# Shaping a nanobody against a DUF6922 domain

The target is a bacterial DUF6922 domain-containing protein.

Target sequence: MQLSNTAFWDVDMAKMDEDQHADFIIARVFQYGLMSDIKAVIKHYDAQTINQALKNYRGLNRQTVNFAKVLGYL

Starting nanobody, numbered sequentially along the chain: QVQLVESGGGLVQPGGSLRLSCVASGFTLGDYVDNWFRQAPGKEREFVAGVFVAFDFDYYADSVKGRFTVSRDDAKNTVYLQMNSLKPEDTGVYYCKRANLFTPYELWGQGTQVTVSS

In silico complex, binder last:
């Protein structure tokens, strides 16, 4: 999975693990990512994984919650 | 005023196929997402598939990936759900939904029954 650095300004992306950090990656991309990053996340993770990440993440802004609802993940 | 009307439901044997249609009457301006949801008796409505019109991007629930395909015919203002390799757990009322990406606008159809049984 290839992501831009747009949603990851405060971390070393080379140290991110797609499995161990899935909740963080999904939430950051949905909130701050480019549309290309969002498509990559949706293609890479199962819908249940995305749903759980967005349900569990505290501090999603209102626009991100609405966006996730429109797409059917919330 | 836009309305969504689903059709194409019915009774089918396991392993069979159906194609659902959702016809929108009128125009929807702006960016929107068309979704298919389903609801089995006694269960909550669940997401099935969606198409992101502005980005020509389709996506699916885990339980239907590889079996269902969503598509569009813009000239007919119609969204389709091609359902293959149907299973009894696919039984339910299928709804189409259109939601605007940037406003609280959303619209639901009345649903079409799909029954997968021997």
């Amino acid at each position: 999975m290839q992501l831009s650095n747009t949603a990851f300004w405060d971390v070393d992306m080379a140290k991110m693990d797609e499995d161990q950090h899935a909740d963080f990656i999904i939430a950051r991309v949905f909130q701050y990512g480019l549309m290309s990053d969002i498509k990559a996340v949706i293609k890479h993770y199962d819908a249940q994984t995305i749903n759980q990440a967005l349900k569990n993440y505290r501090g999603l802004n209102r626009q991100t919650v609405n966006f996730a609802k429109v797409l059917g993940y919330l | 005023q836009v309305q969504l009307v689903e059709s194409g439901g019915g009774l089918v044997q396991p392993g069979g196929s159906l194609r659902l249609s959702c016809v929108a009457s009128g125009f929807t301006l702006g960016d929107y997402v068309d979704n298919w949801f389903r609801q089995a008796p006694g269960k909550e409505r669940e997401f099935v598939a969606g198409v992101f019109v502005a980005f020509d991007f389709d996506y699916y629930a885990d339980s239907v990936k590889g079996r269902f395909t969503v598509s569009r015919d813009d000239a007919k203002n119609t969204v389709y759900l091609q359902m293959n390799s149907l299973k009894p757990e696919d039984t339910g009322v299928y709804y189409c939904k259109r939601a605007n990406l940037f406003t609280p606008y959303e619209l639901w159809g009345q649903g079409t029954q799909v029954t997968v049984s021997s």

All structures and binding effects described here come from computational prediction rather than measurement.

## Step 1: N35I/F52R

The binder's N35, in CDR1, hydrogen-bonds to the backbone of target V70. Its F52, in CDR2, rests against target M35, F67 and L71. What happens with isoleucine and arginine in their places?

The modelled interface deteriorates, and the starting design remains the current lead. No reliable binding arrangement emerges. Isoleucine cannot make the side-chain hydrogen bond, and arginine brings charge to a hydrophobic patch, so either could be responsible.

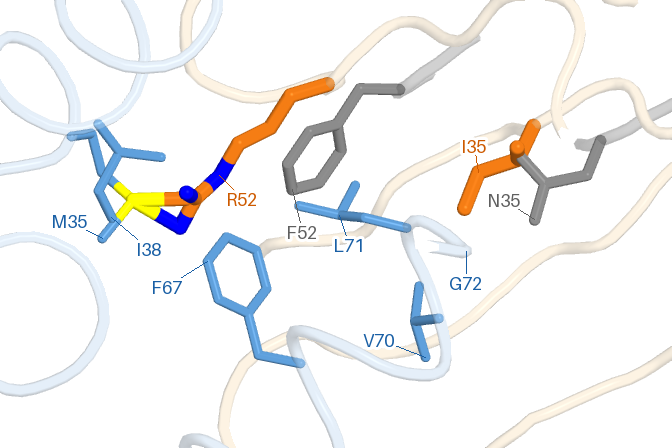
N35I/F52R near target M35, F67, V70 and L71, with old side chains in gray, new ones in orange and target residues in blue. Dashes in these pictures mark polar contacts in a single prediction; the text counts only contacts that most of the models share.

## Step 2: L101V

In CDR3, the binder's L101 lies against target F67. How does the shorter valine compare?

The modelled interface holds about level, and the replacement is not kept. V101 no longer packs against F67 and only grazes target V70, which suggests that the F67 contact contributes little.

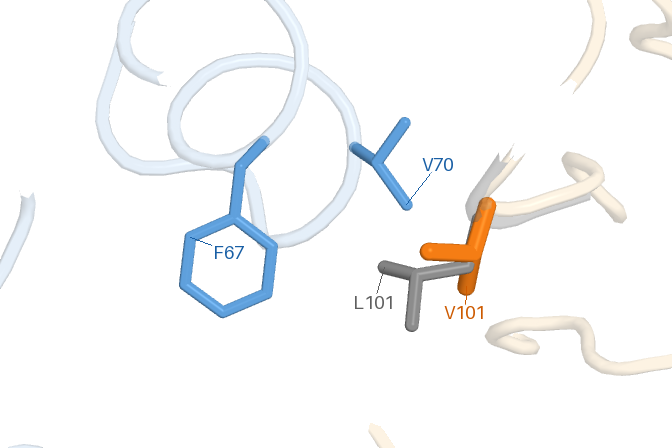
L101V beside target F67 and V70.

## Step 3: F55Y/Y59S

Two CDR2 rings are involved: F55 contacts target M35 and K39, while Y59 contacts target L71 and Y73 and hydrogen-bonds to the L71 backbone. What follows when one gains a hydroxyl and the other shrinks to serine?

With this pair the modelled interface deteriorates, so the current lead stands. The binder has no dependable placement. Serine probably lacks the reach to replace tyrosine, though F55Y may also contribute.

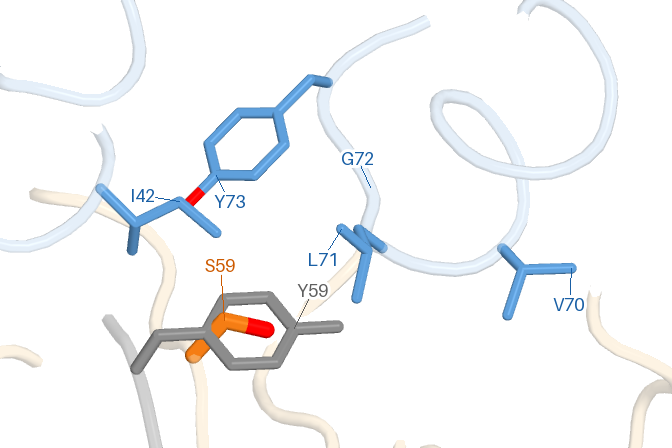
Y59S with target I42, L71 and Y73.

## Step 4: F55V/F57E

The binder's F55 lies on target M35 and K39, and its F57 on the helical residues K39, I42 and K43. How do valine and glutamate fare here?

The modelled interface deteriorates, and the pair is dropped. No convincing complex is predicted. Glutamate might seem suited to two lysines, but their long hydrocarbon stems and I42 offer a greasy surface. Lost hydrophobic contact at either position could explain the result.

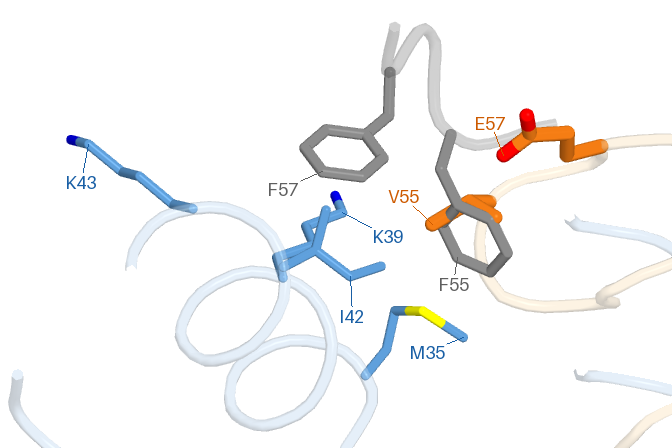
F55V/F57E facing target M35, K39, I42 and K43.

## Step 5: F52S

The binder's F52 spans target M35, F67 and L71. What does serine do there, with nothing else changed?

On its own it makes the modelled interface deteriorate, and F52 stays. The binder's position becomes uncertain, probably because a small polar side chain leaves this hydrophobic patch uncovered.

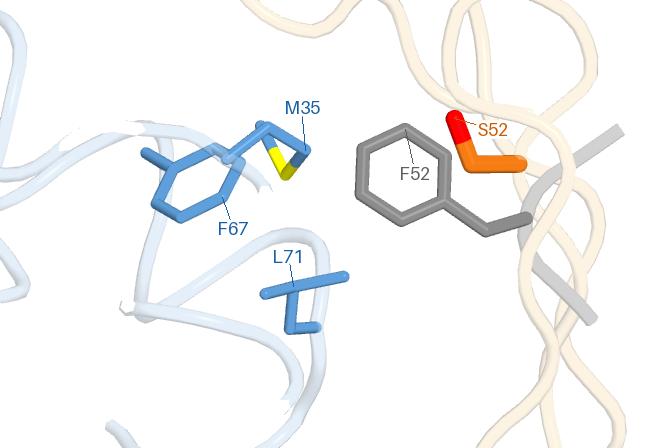
F52S next to target M35, F67 and L71.

## Step 6: N100H/P104G

In CDR3, N100 only brushes target V70, and P104 has no consistent target contact. What comes of histidine and glycine at these positions?

The modelled interface improves greatly, and this design becomes the current lead. Both new residues merely graze V70, but contacts shift elsewhere. The binder's N35 moves its hydrogen bond from the V70 backbone to that of L71. Framework F37 gains contact with target G72 and F47 with target A47, while binder D62 loses its hold on A47. A more flexible CDR3 may let the binder settle differently, but neither replacement can be credited alone.

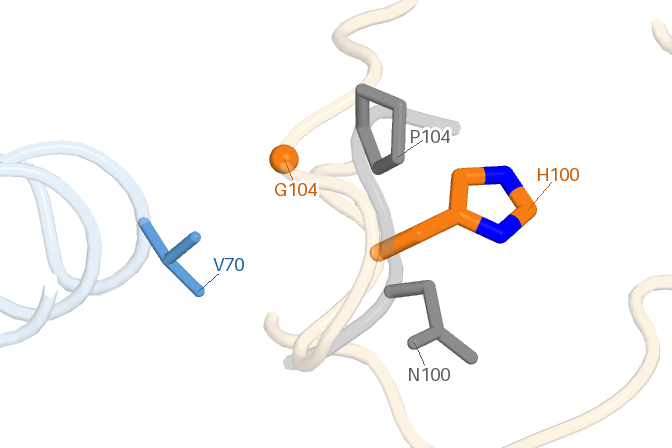
N100H/P104G near target V70.

## Step 7: F52L/L101F

In the current lead, F52 contacts target F67 and L71, and L101 also meets F67. What if the two positions trade side chains?

The trade is discarded because the modelled interface deteriorates. F101 still meets F67, but L52 packs only against L71. A broad ring may suit position 52 better, although the extra bulk at 101 could also be at fault.

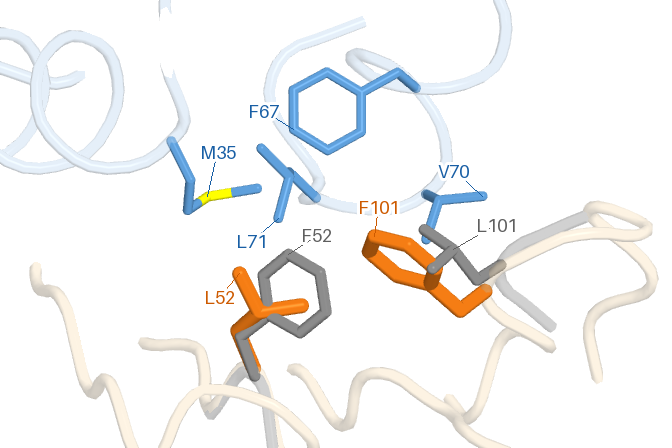
F52L/L101F around target F67 and L71.

## Step 8: L29S/F57L

CDR1 residue L29 makes no lasting target contact, while CDR2 residue F57 covers target K39, I42 and K43. What is the effect of serine at 29 and leucine at 57?

The modelled interface improves, and both replacements enter the current lead. S29 stays clear of the target, L57 packs only against I42, and binder F52 loosens from target F67 and L71. These reduced contacts do not explain the gain, which could come from either replacement.

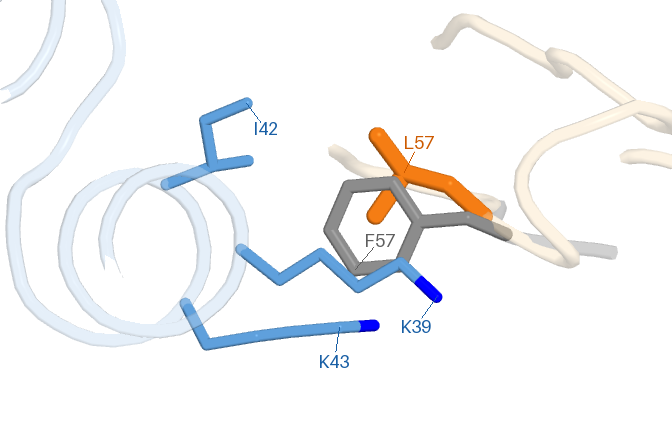
F57L alongside target K39, I42 and K43.

## Step 9: Y59M/A99V

The binder's Y59 now lies against target I42, L71 and Y73, still hydrogen-bonded to the L71 backbone. In CDR3, A99 sits on target V70. How do methionine and valine perform?

A large deterioration of the modelled interface rules out the pair. No trustworthy placement is found. Methionine lacks both the ring and the hydroxyl of tyrosine, and valine may crowd V70.

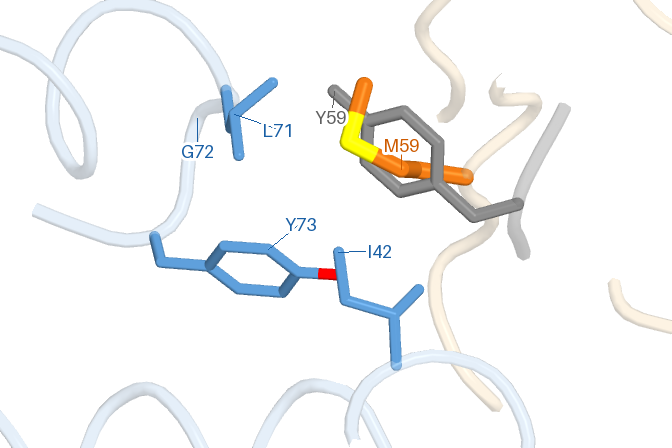
Y59M among target I42, L71 and Y73.

## Step 10: L57D

The binder's L57 rests on target I42, with K39 and K43 nearby. What happens when it becomes aspartate?

The modelled interface deteriorates sharply, and L57 is retained. No well-defined complex remains. Putting a charge against I42 probably costs more than the lysines can repay, a reading that also fits the glutamate in step 4.

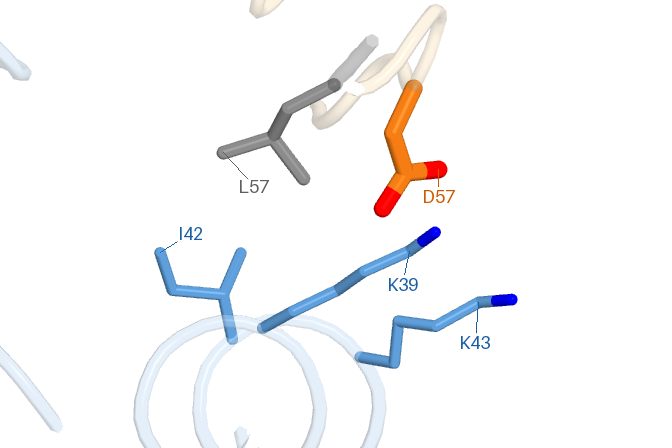
L57D near target K39, I42 and K43.

## Step 11: F52H/D56N

In CDR2, F52 now only skims target F67 and L71, and D56 lightly meets target K39. How much difference do histidine and asparagine make?

The modelled interface deteriorates severely, leaving the current lead in place. The binder cannot be positioned with confidence. Histidine makes the ring more polar beside a hydrophobic patch, while asparagine removes a negative charge near K39. Either might matter despite the light contacts.

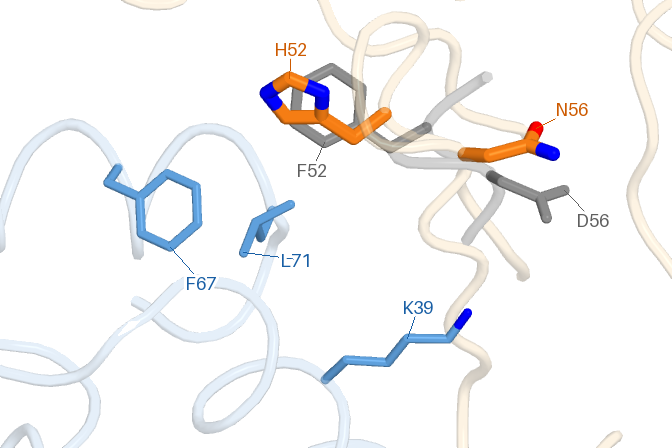
F52H/D56N with target K39, F67 and L71.

## Step 12: Y59L

The binder's Y59 combines packing against target I42, L71 and Y73 with a hydrogen bond to the L71 backbone. What does leucine alone do here?

This single replacement makes the modelled interface deteriorate greatly, and it is set aside. With no credible arrangement predicted, hydrophobicity alone seems insufficient. The position probably needs tyrosine's flat ring, its hydrogen bond or both.

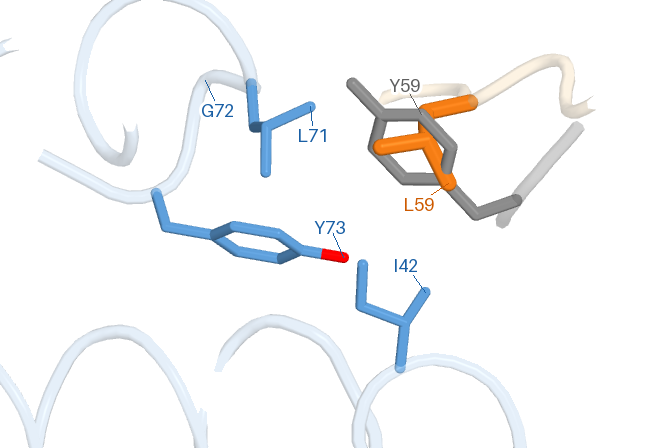
Y59L beside target I42, L71 and Y73.

## Step 13: F55M/Y59F

The binder's F55 contacts target M35, and its backbone hydrogen-bonds to target K39. Y59 has the same packing and L71 hydrogen bond as before. What results from methionine at 55 and phenylalanine at 59?

The current lead stays, as the modelled interface deteriorates steeply. No placement is convincing. Phenylalanine keeps the ring but lacks the hydroxyl, which points to the hydrogen bond as important, though F55M may share the blame.

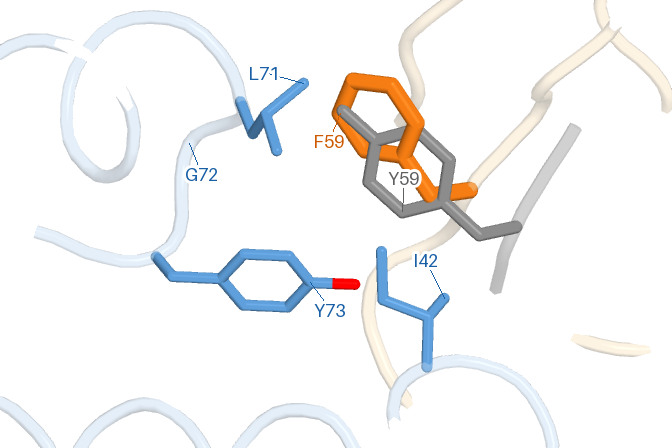
Y59F facing target I42, L71 and Y73.

## Step 14: V33L/A99G

CDR1 residue V33 fits against target V70 and L71, and CDR3 residue A99 against V70. What happens when the first grows and the second shrinks?

The modelled interface deteriorates by a wide margin, and neither replacement is kept. L33 retains both contacts, but G99 hardly reaches V70. Losing alanine's methyl group may leave a gap or loosen the loop, and the larger leucine may fit less well.

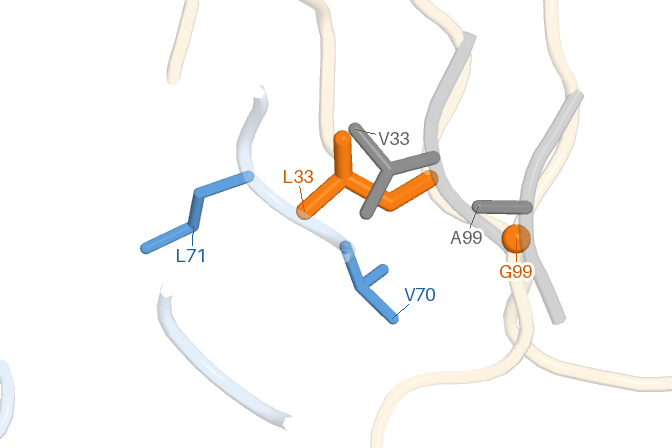
V33L/A99G next to target V70 and L71.

## Step 15: F55L

The binder's F55 presses its ring against target M35 and offers its backbone to target K39. How does leucine compare?

The modelled interface improves, making this the current lead. L55 preserves both interactions. The binder's D56 adds a backbone hydrogen bond to K39, L57 reaches target K43, and D62 regains its hydrogen bond to the backbone of target A47. The smaller hydrophobic side chain may let CDR2 sit closer to the helix.

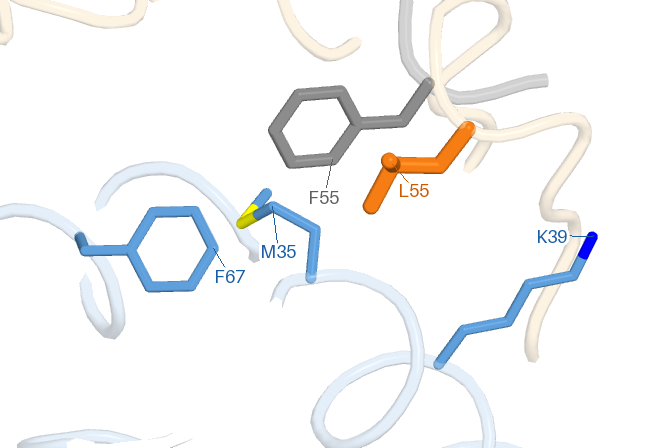
F55L near target M35, K39 and F67.

## Step 16: Y59I/G104N

The binder's Y59 still contacts target I42, L71 and Y73 and bonds to the L71 backbone, while G104 just brushes target V70. What do isoleucine and asparagine bring?

They bring a large deterioration of the modelled interface and are not carried forward. I59 keeps L71 and Y73 but loses I42 and the hydrogen bond, and N104 grazes target R62 and N66. The binder's N35 returns to the V70 backbone, and the new D56 and L57 contacts disappear. Either replacement may have shifted the binder's seating.

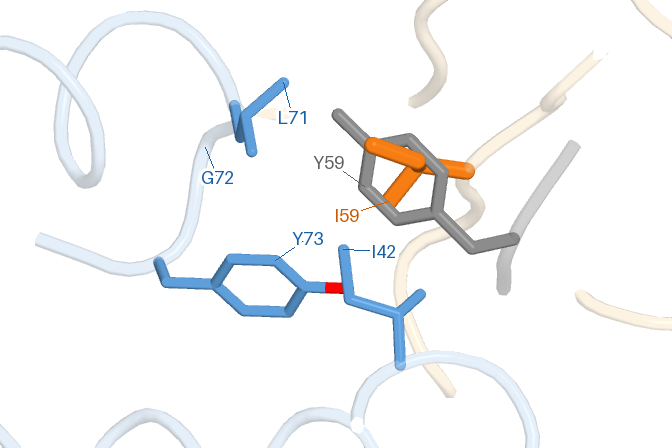
Y59I with target I42, L71 and Y73.

## Step 17: A54Y/L101V

CDR2 residue A54 has no regular target contact, and CDR3 residue L101 lies against target F67. What changes with tyrosine and valine?

The modelled interface is essentially unchanged, so the current lead stands. Y54 stays off the target and V101 only grazes V70, while binder F52 regains contact with F67. As in step 2, position 101 appears to tolerate shortening.

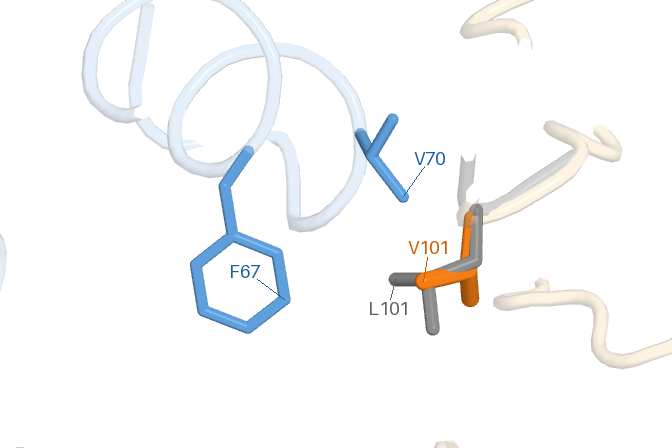
L101V close to target F67 and V70.

## The resulting design

The best design overall comes from step 15 and carries L29S/F55L/F57L/N100H/P104G. Its modelled interface improves greatly on the start, although the predicted arrangement is only moderately certain.

Final sequence: QVQLVESGGGLVQPGGSLRLSCVASGFTSGDYVDNWFRQAPGKEREFVAGVFVALDLDYYADSVKGRFTVSRDDAKNTVYLQMNSLKPEDTGVYYCKRAHLFTGYELWGQGTQVTVSS

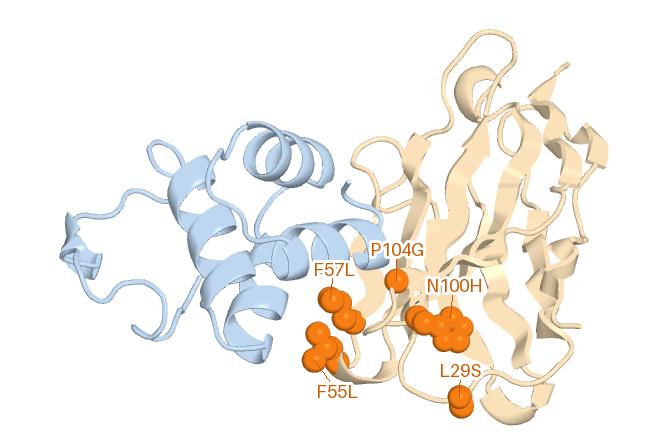
The whole final complex, with the target in pale blue, the binder in pale orange and side chains that differ from the start as orange spheres.

## What this target wants from a binder

The predictions favor hydrophobic side chains of well-matched size, supported by hydrogen bonds to the target's backbone. Tyrosine at binder position 59 does both jobs, packing against target I42, L71 and Y73 and bonding to L71. Every design that replaces it fares worse. Binder V33 and A99 cover target V70, N35 bonds to the L71 backbone, and framework F47 meets target A47 and G72.

Along the target's M35 to K43 stretch, the predictions favor phenylalanine at binder position 52 and leucine at 55 and 57, with the backbones of 55, 56 and 58 bonding to target K39 and K43. In CDR3 they favor H100 and G104 as a pair, while 101 accepts leucine or valine. Binder K97 bonds to the backbone of target K69, and K65 forms a salt bridge with target D46, but neither position is varied here.

The changes to avoid, on these predictions, are polar side chains at 52, any substitute for Y59, resizing V33 and A99 together as in step 14, and acidic residues at 57, however inviting the nearby lysines look.